User: The target is HsaB, the reductase subunit of a flavin-dependent monooxygenase from Actinomycetes.

Target sequence: MLTTPPPVTDPAELRRAYGCFPSGVAALCALGGDGVPIGMAVSSFTSVSLAPPLVSACVQDVSSTWPRLRARDRIGVSILAEGHGDACIALSRKHGDRFAGIGWDATADGAVFVHGAAAWLDCVVHDEVTAGDHTIVVFRIAGAVADAGIEPLVFHGSRFRPLSIG

Starting minibinder: MIYLEDEENKYYLQVLEDNYWAYFVYHKETGELTNNLSDEDGDNPFDGYFPDEELVEKLKEKVKKEIKKYESQ

Predicted complex (target, then binder):
Amino acid sequence: MLTTPPPVTDPAELRRAYGCFPSGVAALCALGGDGVPIGMAVSSFTSVSLAPPLVSACVQDVSSTWPRLRARDRIGVSILAEGHGDACIALSRKHGDRFAGIGWDATADGAVFVHGAAAWLDCVVHDEVTAGDHTIVVFRIAGAVADAGIEPLVFHGSRFRPLSIG
Amino acid sequence: MIYLEDEENKYYLQVLEDNYWAYFVYHKETGELTNNLSDEDGDNPFDGYFPDEELVEKLKEKVKKEIKKYESQ
């Protein structure tokens, strides 16, 4: 007989439950109006639709970076690769240059892509849905390049884990 | 490796060791060290995970040593 799971009253219990789900990492990056790149990393990336081509990511409503990215016409989404743990750390800095030590390029329209990523998705914001303390951002993909031979960055159990049969 | 960022009221610390990644916030006024997922972080990519409690306690001791080293400069 299955008992009902207890109510959640402690964010740590909720985060423990969330941490059971393995994630990839995506970098959301764009060129600022001054030509300096802006970026952040998220683990909440997911595919949404094939027609139209949509993906999503959840950003915290208190993000200091998302408003700067939201102001840009194009946002590059990089699906990070196995060796990008350092890029994830850099993109999580509160100060300093988040792109120091990261290889990156920008398109003419201002999308920024991380070198060596498994995929690059050239995106525009399609919709934003308020969801509690986060906003679900839906991106429309204008263009994409992917290399399935590149092993992804995977996070689970507080570790960047390699894929065993990869 | 421990990466520390110094704010007026807090230190932000990222630990990457043996493929483990953990994010800590140190509250200067109380001396309290909390692991990852502060409501004020905004840009923490892993705000929905919880590391192993034994690992967290071990990493907290390393983080506390790094803070002492930083403050003794």

Model: All structures and binding outcomes here are computed predictions, with no measurements behind them.

User: True or false: F50W makes the design a weaker binder of HsaB.

Model: False; predicted binding barely shifts, so the start remains the running best. Like phenylalanine, the binder's loop residue Trp50 rests against the target's helical Ala12, Arg15 and Arg16. It adds a backbone hydrogen bond with Arg15, to no evident benefit.

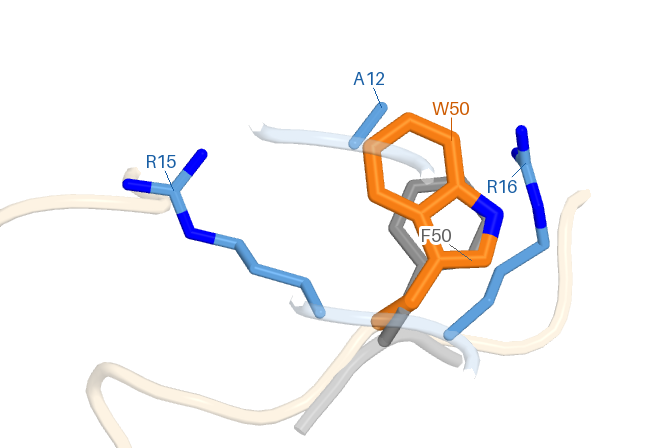
F50W, with the old side chain gray, the new one orange, and target Ala12, Arg15 and Arg16 blue. These views use one predicted model apiece and draw its polar contacts as dashes; the text follows the consensus of the predictions, so the two can differ.

User: Would Y20N/Y49F bind any differently from the running best?

Model: Yes, more weakly, the prediction says. Beforehand, the binder's strand residue Tyr20 hydrogen-bonds to target Arg159, and its loop residue Tyr49 touches target Gly19, Phe155 and Ser158. The variant cannot be placed reliably, so its contacts offer no explanation.

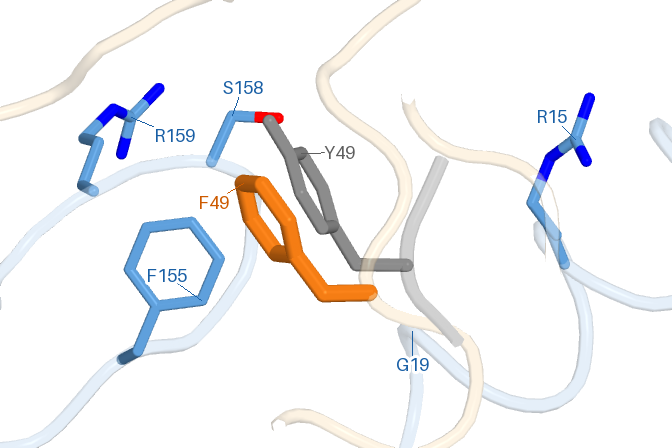
Y49F overlaid on the earlier pose, near target Gly19, Phe155 and Ser158.

User: Is the G48M variant a stronger binder than the running best?

Model: Yes, it is predicted stronger and becomes the running best. The binder's loop glycine only grazes the target, whereas Met48 lies against target Tyr18 and His134. Its flexible, nonpolar side chain probably fills vacant space beside those rings.

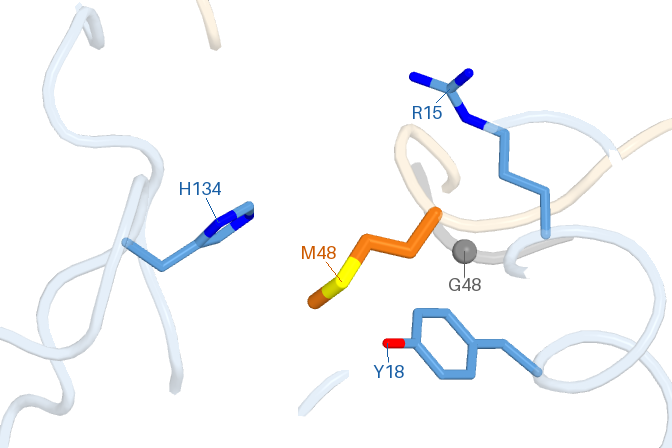
G48M with target Arg15, Tyr18 and His134.

User: What does P51Y do to binding?

Model: Nothing notable; predicted binding holds steady, and Pro51 stays. Tyrosine at this loop position makes fuller contact with target Ser158, but binder Asp52 loses its backbone hydrogen bond to that serine. The effects may cancel.

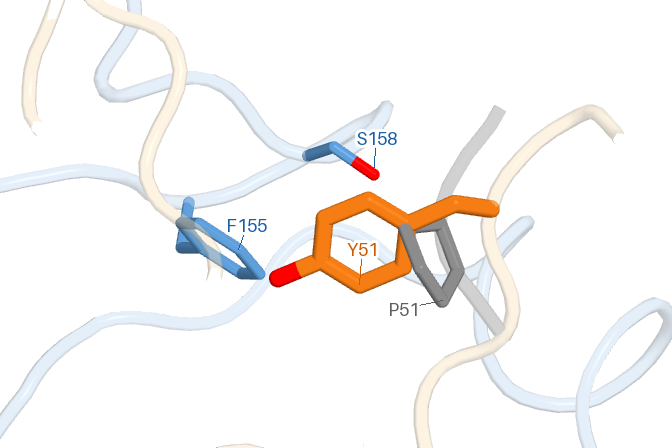
P51Y beside target Phe155 and Ser158.

User: True or false: E7V/Q14Y weakens binding.

Model: False; modelled binding hardly moves, and neither mutation is kept. On the binder's first strand, Val7 still touches target His95. On the second, Tyr14 trades glutamine's hydrogen bond to the target's Ile89 backbone for one to Lys94's, and reaches Arg93. Binder Glu5 meanwhile loses its hold on Arg93 and Lys94, perhaps offsetting the gain.

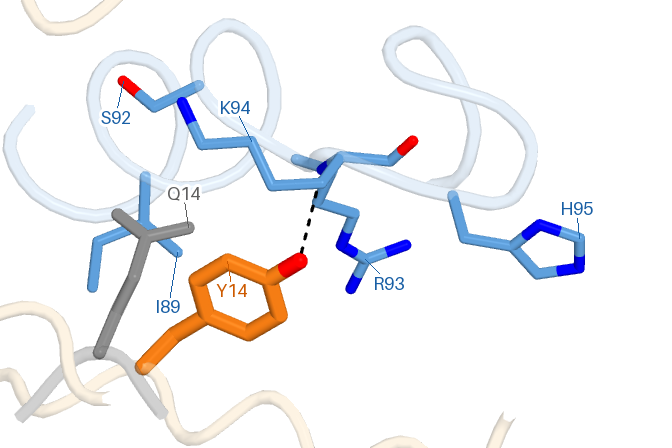
Q14Y among target Ile89, Arg93 and Lys94.

User: Would Y49E/F50H change how the design binds?

Model: Yes, it is expected to bind more strongly, and both mutations carry forward. Binder Glu49 keeps contact with target Gly19 and Phe155, while His50 adds a backbone hydrogen bond with target Arg15. An acid may suit this arginine-rich region, and Trp50 makes the same bond without benefit, but neither mutation is tested alone.

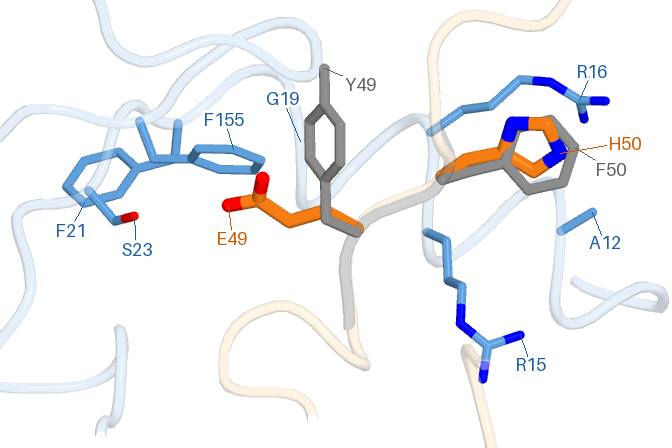
Y49E/F50H with target Arg15, Arg16, Gly19 and Phe155.

User: Is Q14S/D39S stronger than the running best?

Model: No, it is predicted weaker. Binder Ser14 loses glutamine's hydrogen bond to the target's Ile89 backbone, and Ser39, in a loop, gives up a salt bridge to target Lys94. Binder Glu40 picks up that lysine as Asp41 loses its own bridge. Lost reach, lost charge or both could be responsible.

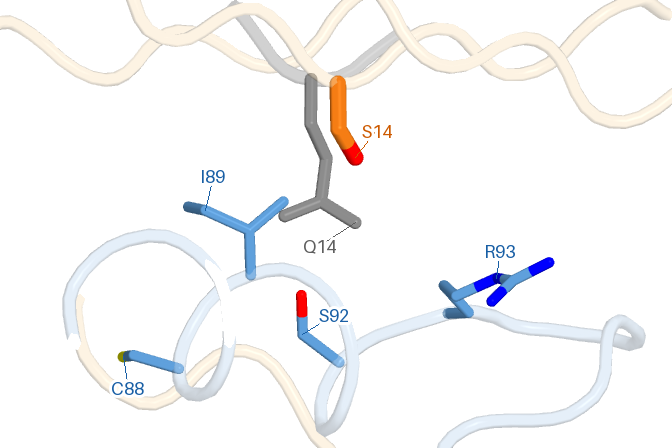
Q14S near target Ile89 and Ser92.

User: What does Q14R/M48A do to binding?

Model: It greatly weakens predicted binding. Binder residue 14 leaves target Ile89 and hydrogen-bonds to Ser92, bringing positive charge toward an already basic loop. Binder Ala48 still touches target Tyr18 but falls short of His134. That fits methionine's earlier benefit, though this round cannot divide the blame.

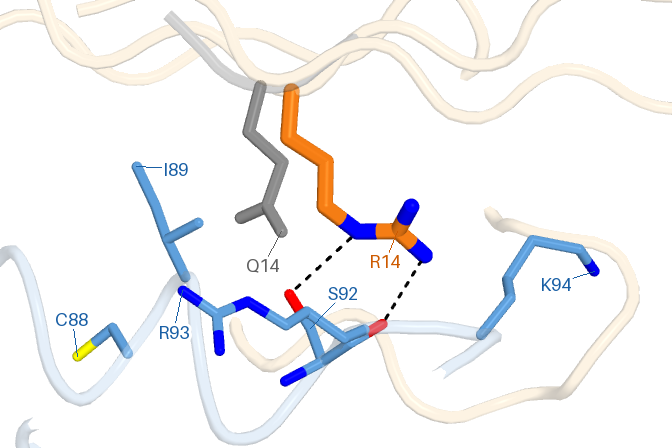
Q14R with target Ile89, Ser92, Arg93 and Lys94.

User: True or false: E5R makes a weaker binder.

Model: True, it is predicted to be far weaker. Glu5, on the binder's first strand, nestles against target Arg93 and Lys94 and hydrogen-bonds to the backbone of Lys94 and His95. The variant has no dependable pose, but arginine's side chain cannot accept such bonds and is probably repelled by this positive loop.

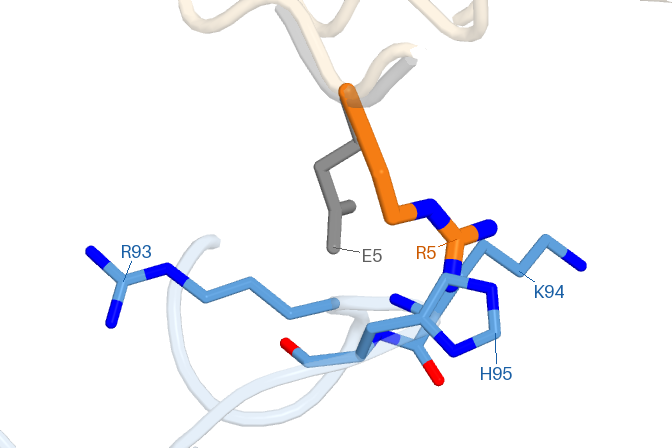
E5R overlaid on the earlier pose, beside target Arg93, Lys94 and His95.

User: Would D43N/P45L bind any differently from the running best?

Model: Yes, much more weakly in the prediction. In the binder's loop, neutral Asn43 loses aspartate's salt bridge to target Arg98. Leu45 touches target Ser43 and Phe155, but forfeits proline's fit against Ala41 and Val42 and its backbone hydrogen bonds to Ser43. Proline's rigidity may help hold this loop in shape.

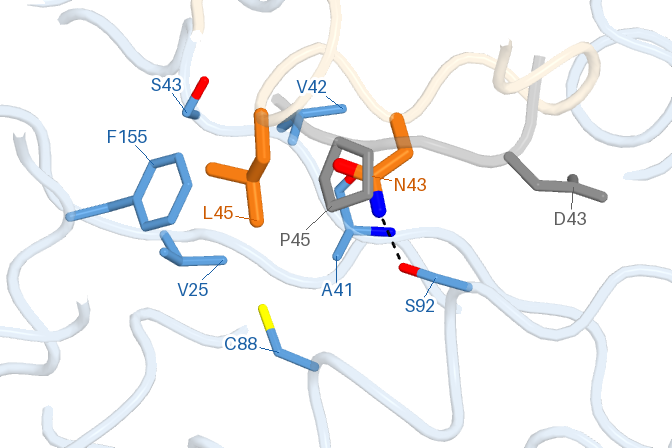
D43N/P45L with target Ala41, Val42, Ser43 and Phe155.

User: Is the E5L/E49V variant a stronger binder?

Model: No, its computed binding is far weaker. Binder Leu5 touches target His95 but makes none of glutamate's hydrogen bonds. Binder Val49 retains target Gly19 and Phe155 and adds Tyr18. Nonpolar contact seems a poor exchange for two acids facing a basic surface.

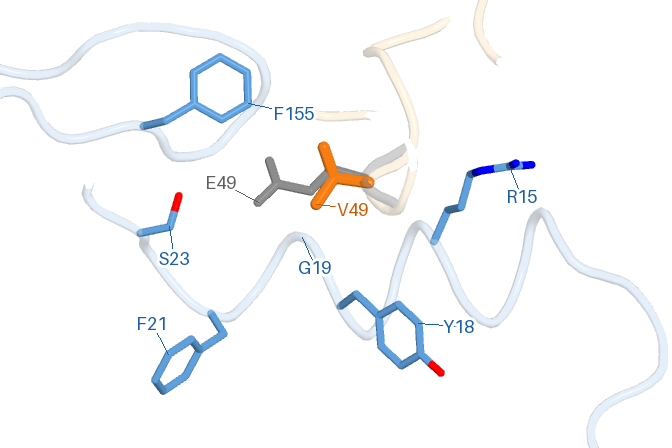
E49V near target Tyr18, Gly19 and Phe155.

User: What does L37G/D43N do to binding?

Model: It sharply weakens predicted binding. In the running best, loop residue Leu37 leans on target Arg15, and Asp43 pairs with target Arg98. No trustworthy pose emerges for the variant, so a looser loop and a missing salt bridge are only plausible causes.

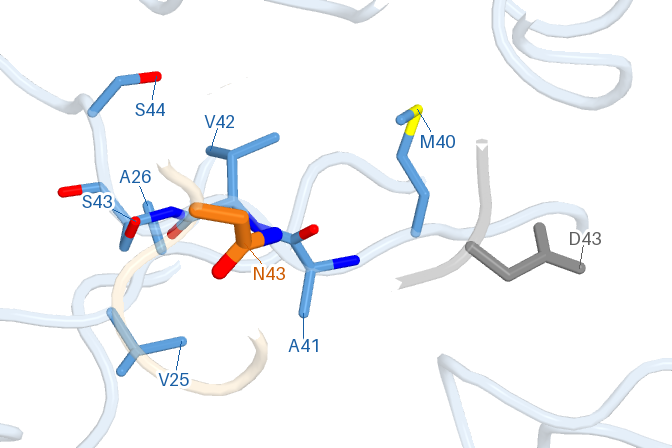
D43N overlaid on the earlier pose, with target Ala41, Val42 and Ser43.

User: True or false: E7Q/D52L weakens binding.

Model: True, modelled binding weakens. Binder Gln7 touches target His95 as glutamate does, while Leu52 loses the loop's backbone hydrogen bond to target Ser158. That bond also disappears with P51Y at no net cost, so the contacts do not fully explain the drop.

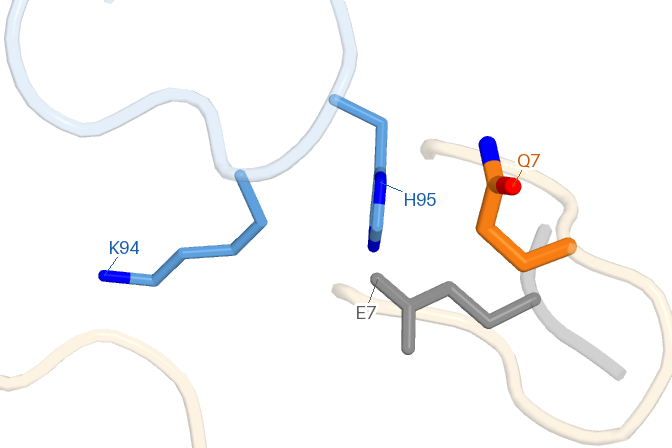
E7Q beside target Lys94 and His95.

User: Would E7N/P51Y bind any differently from the running best?

Model: Yes, more strongly by prediction, and it becomes the running best. Binder Asn7 gains a hydrogen bond to target His95, and Tyr51 settles against target Ser158. Binder Tyr3 also bonds to target Arg93, although Trp21 loses some packing. P51Y alone is neutral in an earlier design, which suggests that Asn7 or the combination matters.

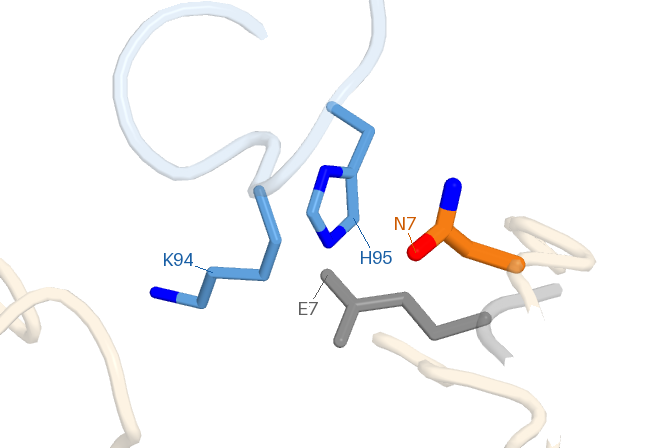
E7N beside target Lys94 and His95.

User: Is N19Y/E49Y stronger than that design?

Model: No, it is predicted far weaker. The binder's loop residue 19 keeps its backbone hydrogen bond with target Phe160 but loses the packing there. In the running best, Glu49 hydrogen-bonds to target Arg15 and Ser158. Tyr49 bonds to target Phe21 and Ser23 instead, possibly a poorer arrangement.

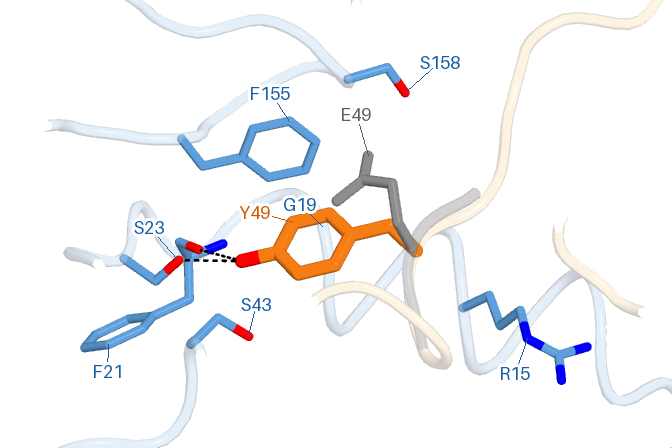
E49Y among target Phe21, Ser23, Phe155 and Ser158.

User: What does N7E/E49F do to binding?

Model: It weakens predicted binding severely. Binder Glu7 preserves the hydrogen bond to target His95. Binder Phe49 contacts target Tyr18, Ser23, Ser43 and Phe155, but loses the bonds to Arg15 and Ser158. This hints that position 49 needs a hydrogen-bonding acid, though the change at position 7 may contribute.

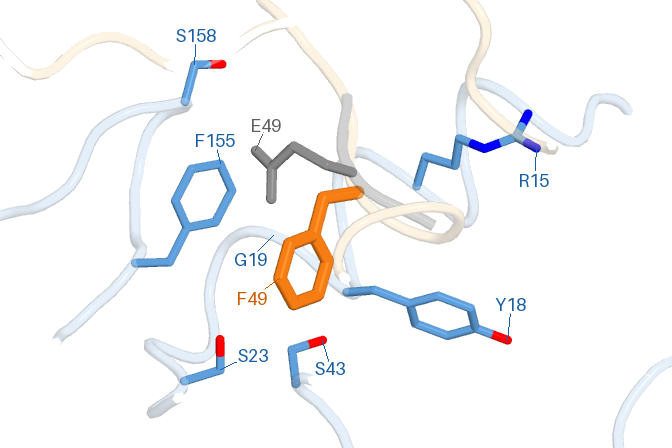
E49F with target Tyr18, Ser23, Ser43 and Phe155.

User: Which design ranks best overall?

Model: The one carrying E7N/G48M/Y49E/F50H/P51Y. It is predicted to bind far better than the start, with a confidently modelled interface.

Its sequence: MIYLEDNENKYYLQVLEDNYWAYFVYHKETGELTNNLSDEDGDNPFDMEHYDEELVEKLKEKVKKEIKKYESQ

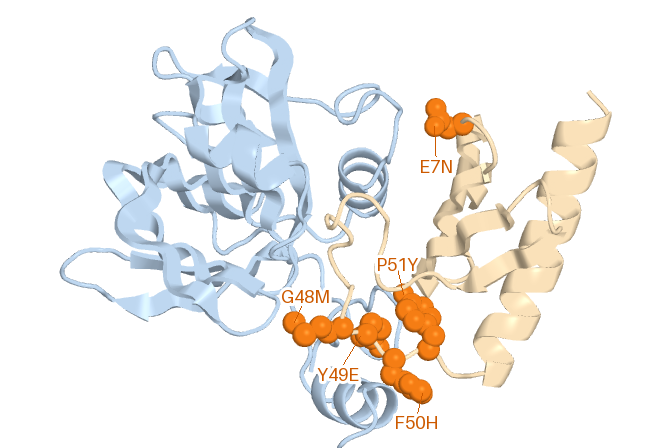
The final complex, with the target pale blue, the binder pale orange and side chains that differ from the start as orange spheres.

User: What does this target want from a binder?

Model: The predictions favor acids facing the target's basic loop: binder Glu5 at the backbone of Lys94 and His95, and binder Asp39, Asp41 and Asp43 pairing with Lys94 or Arg98. Nearby, they favor neutral amides, with binder Asn7 bonding to target His95 and Gln14 to the target's Ile89 backbone.

In the binder's long loop, the preferred design fits Pro45 against target Ala41 and Val42, Phe46 against target Val25, Phe155 and Phe160, and a long nonpolar Met48 against target Tyr18 and His134. Binder Glu49 hydrogen-bonds to target Ser158, while binder positions 50 and 51 tolerate different rings.

The clearest thing to avoid is a positive charge at binder position 5. Designs that remove the loop's acids, replace Pro45, shorten Leu37 or Met48, or put a nonpolar or aromatic residue at 49 also have weaker predicted binding, though that evidence comes from paired mutations.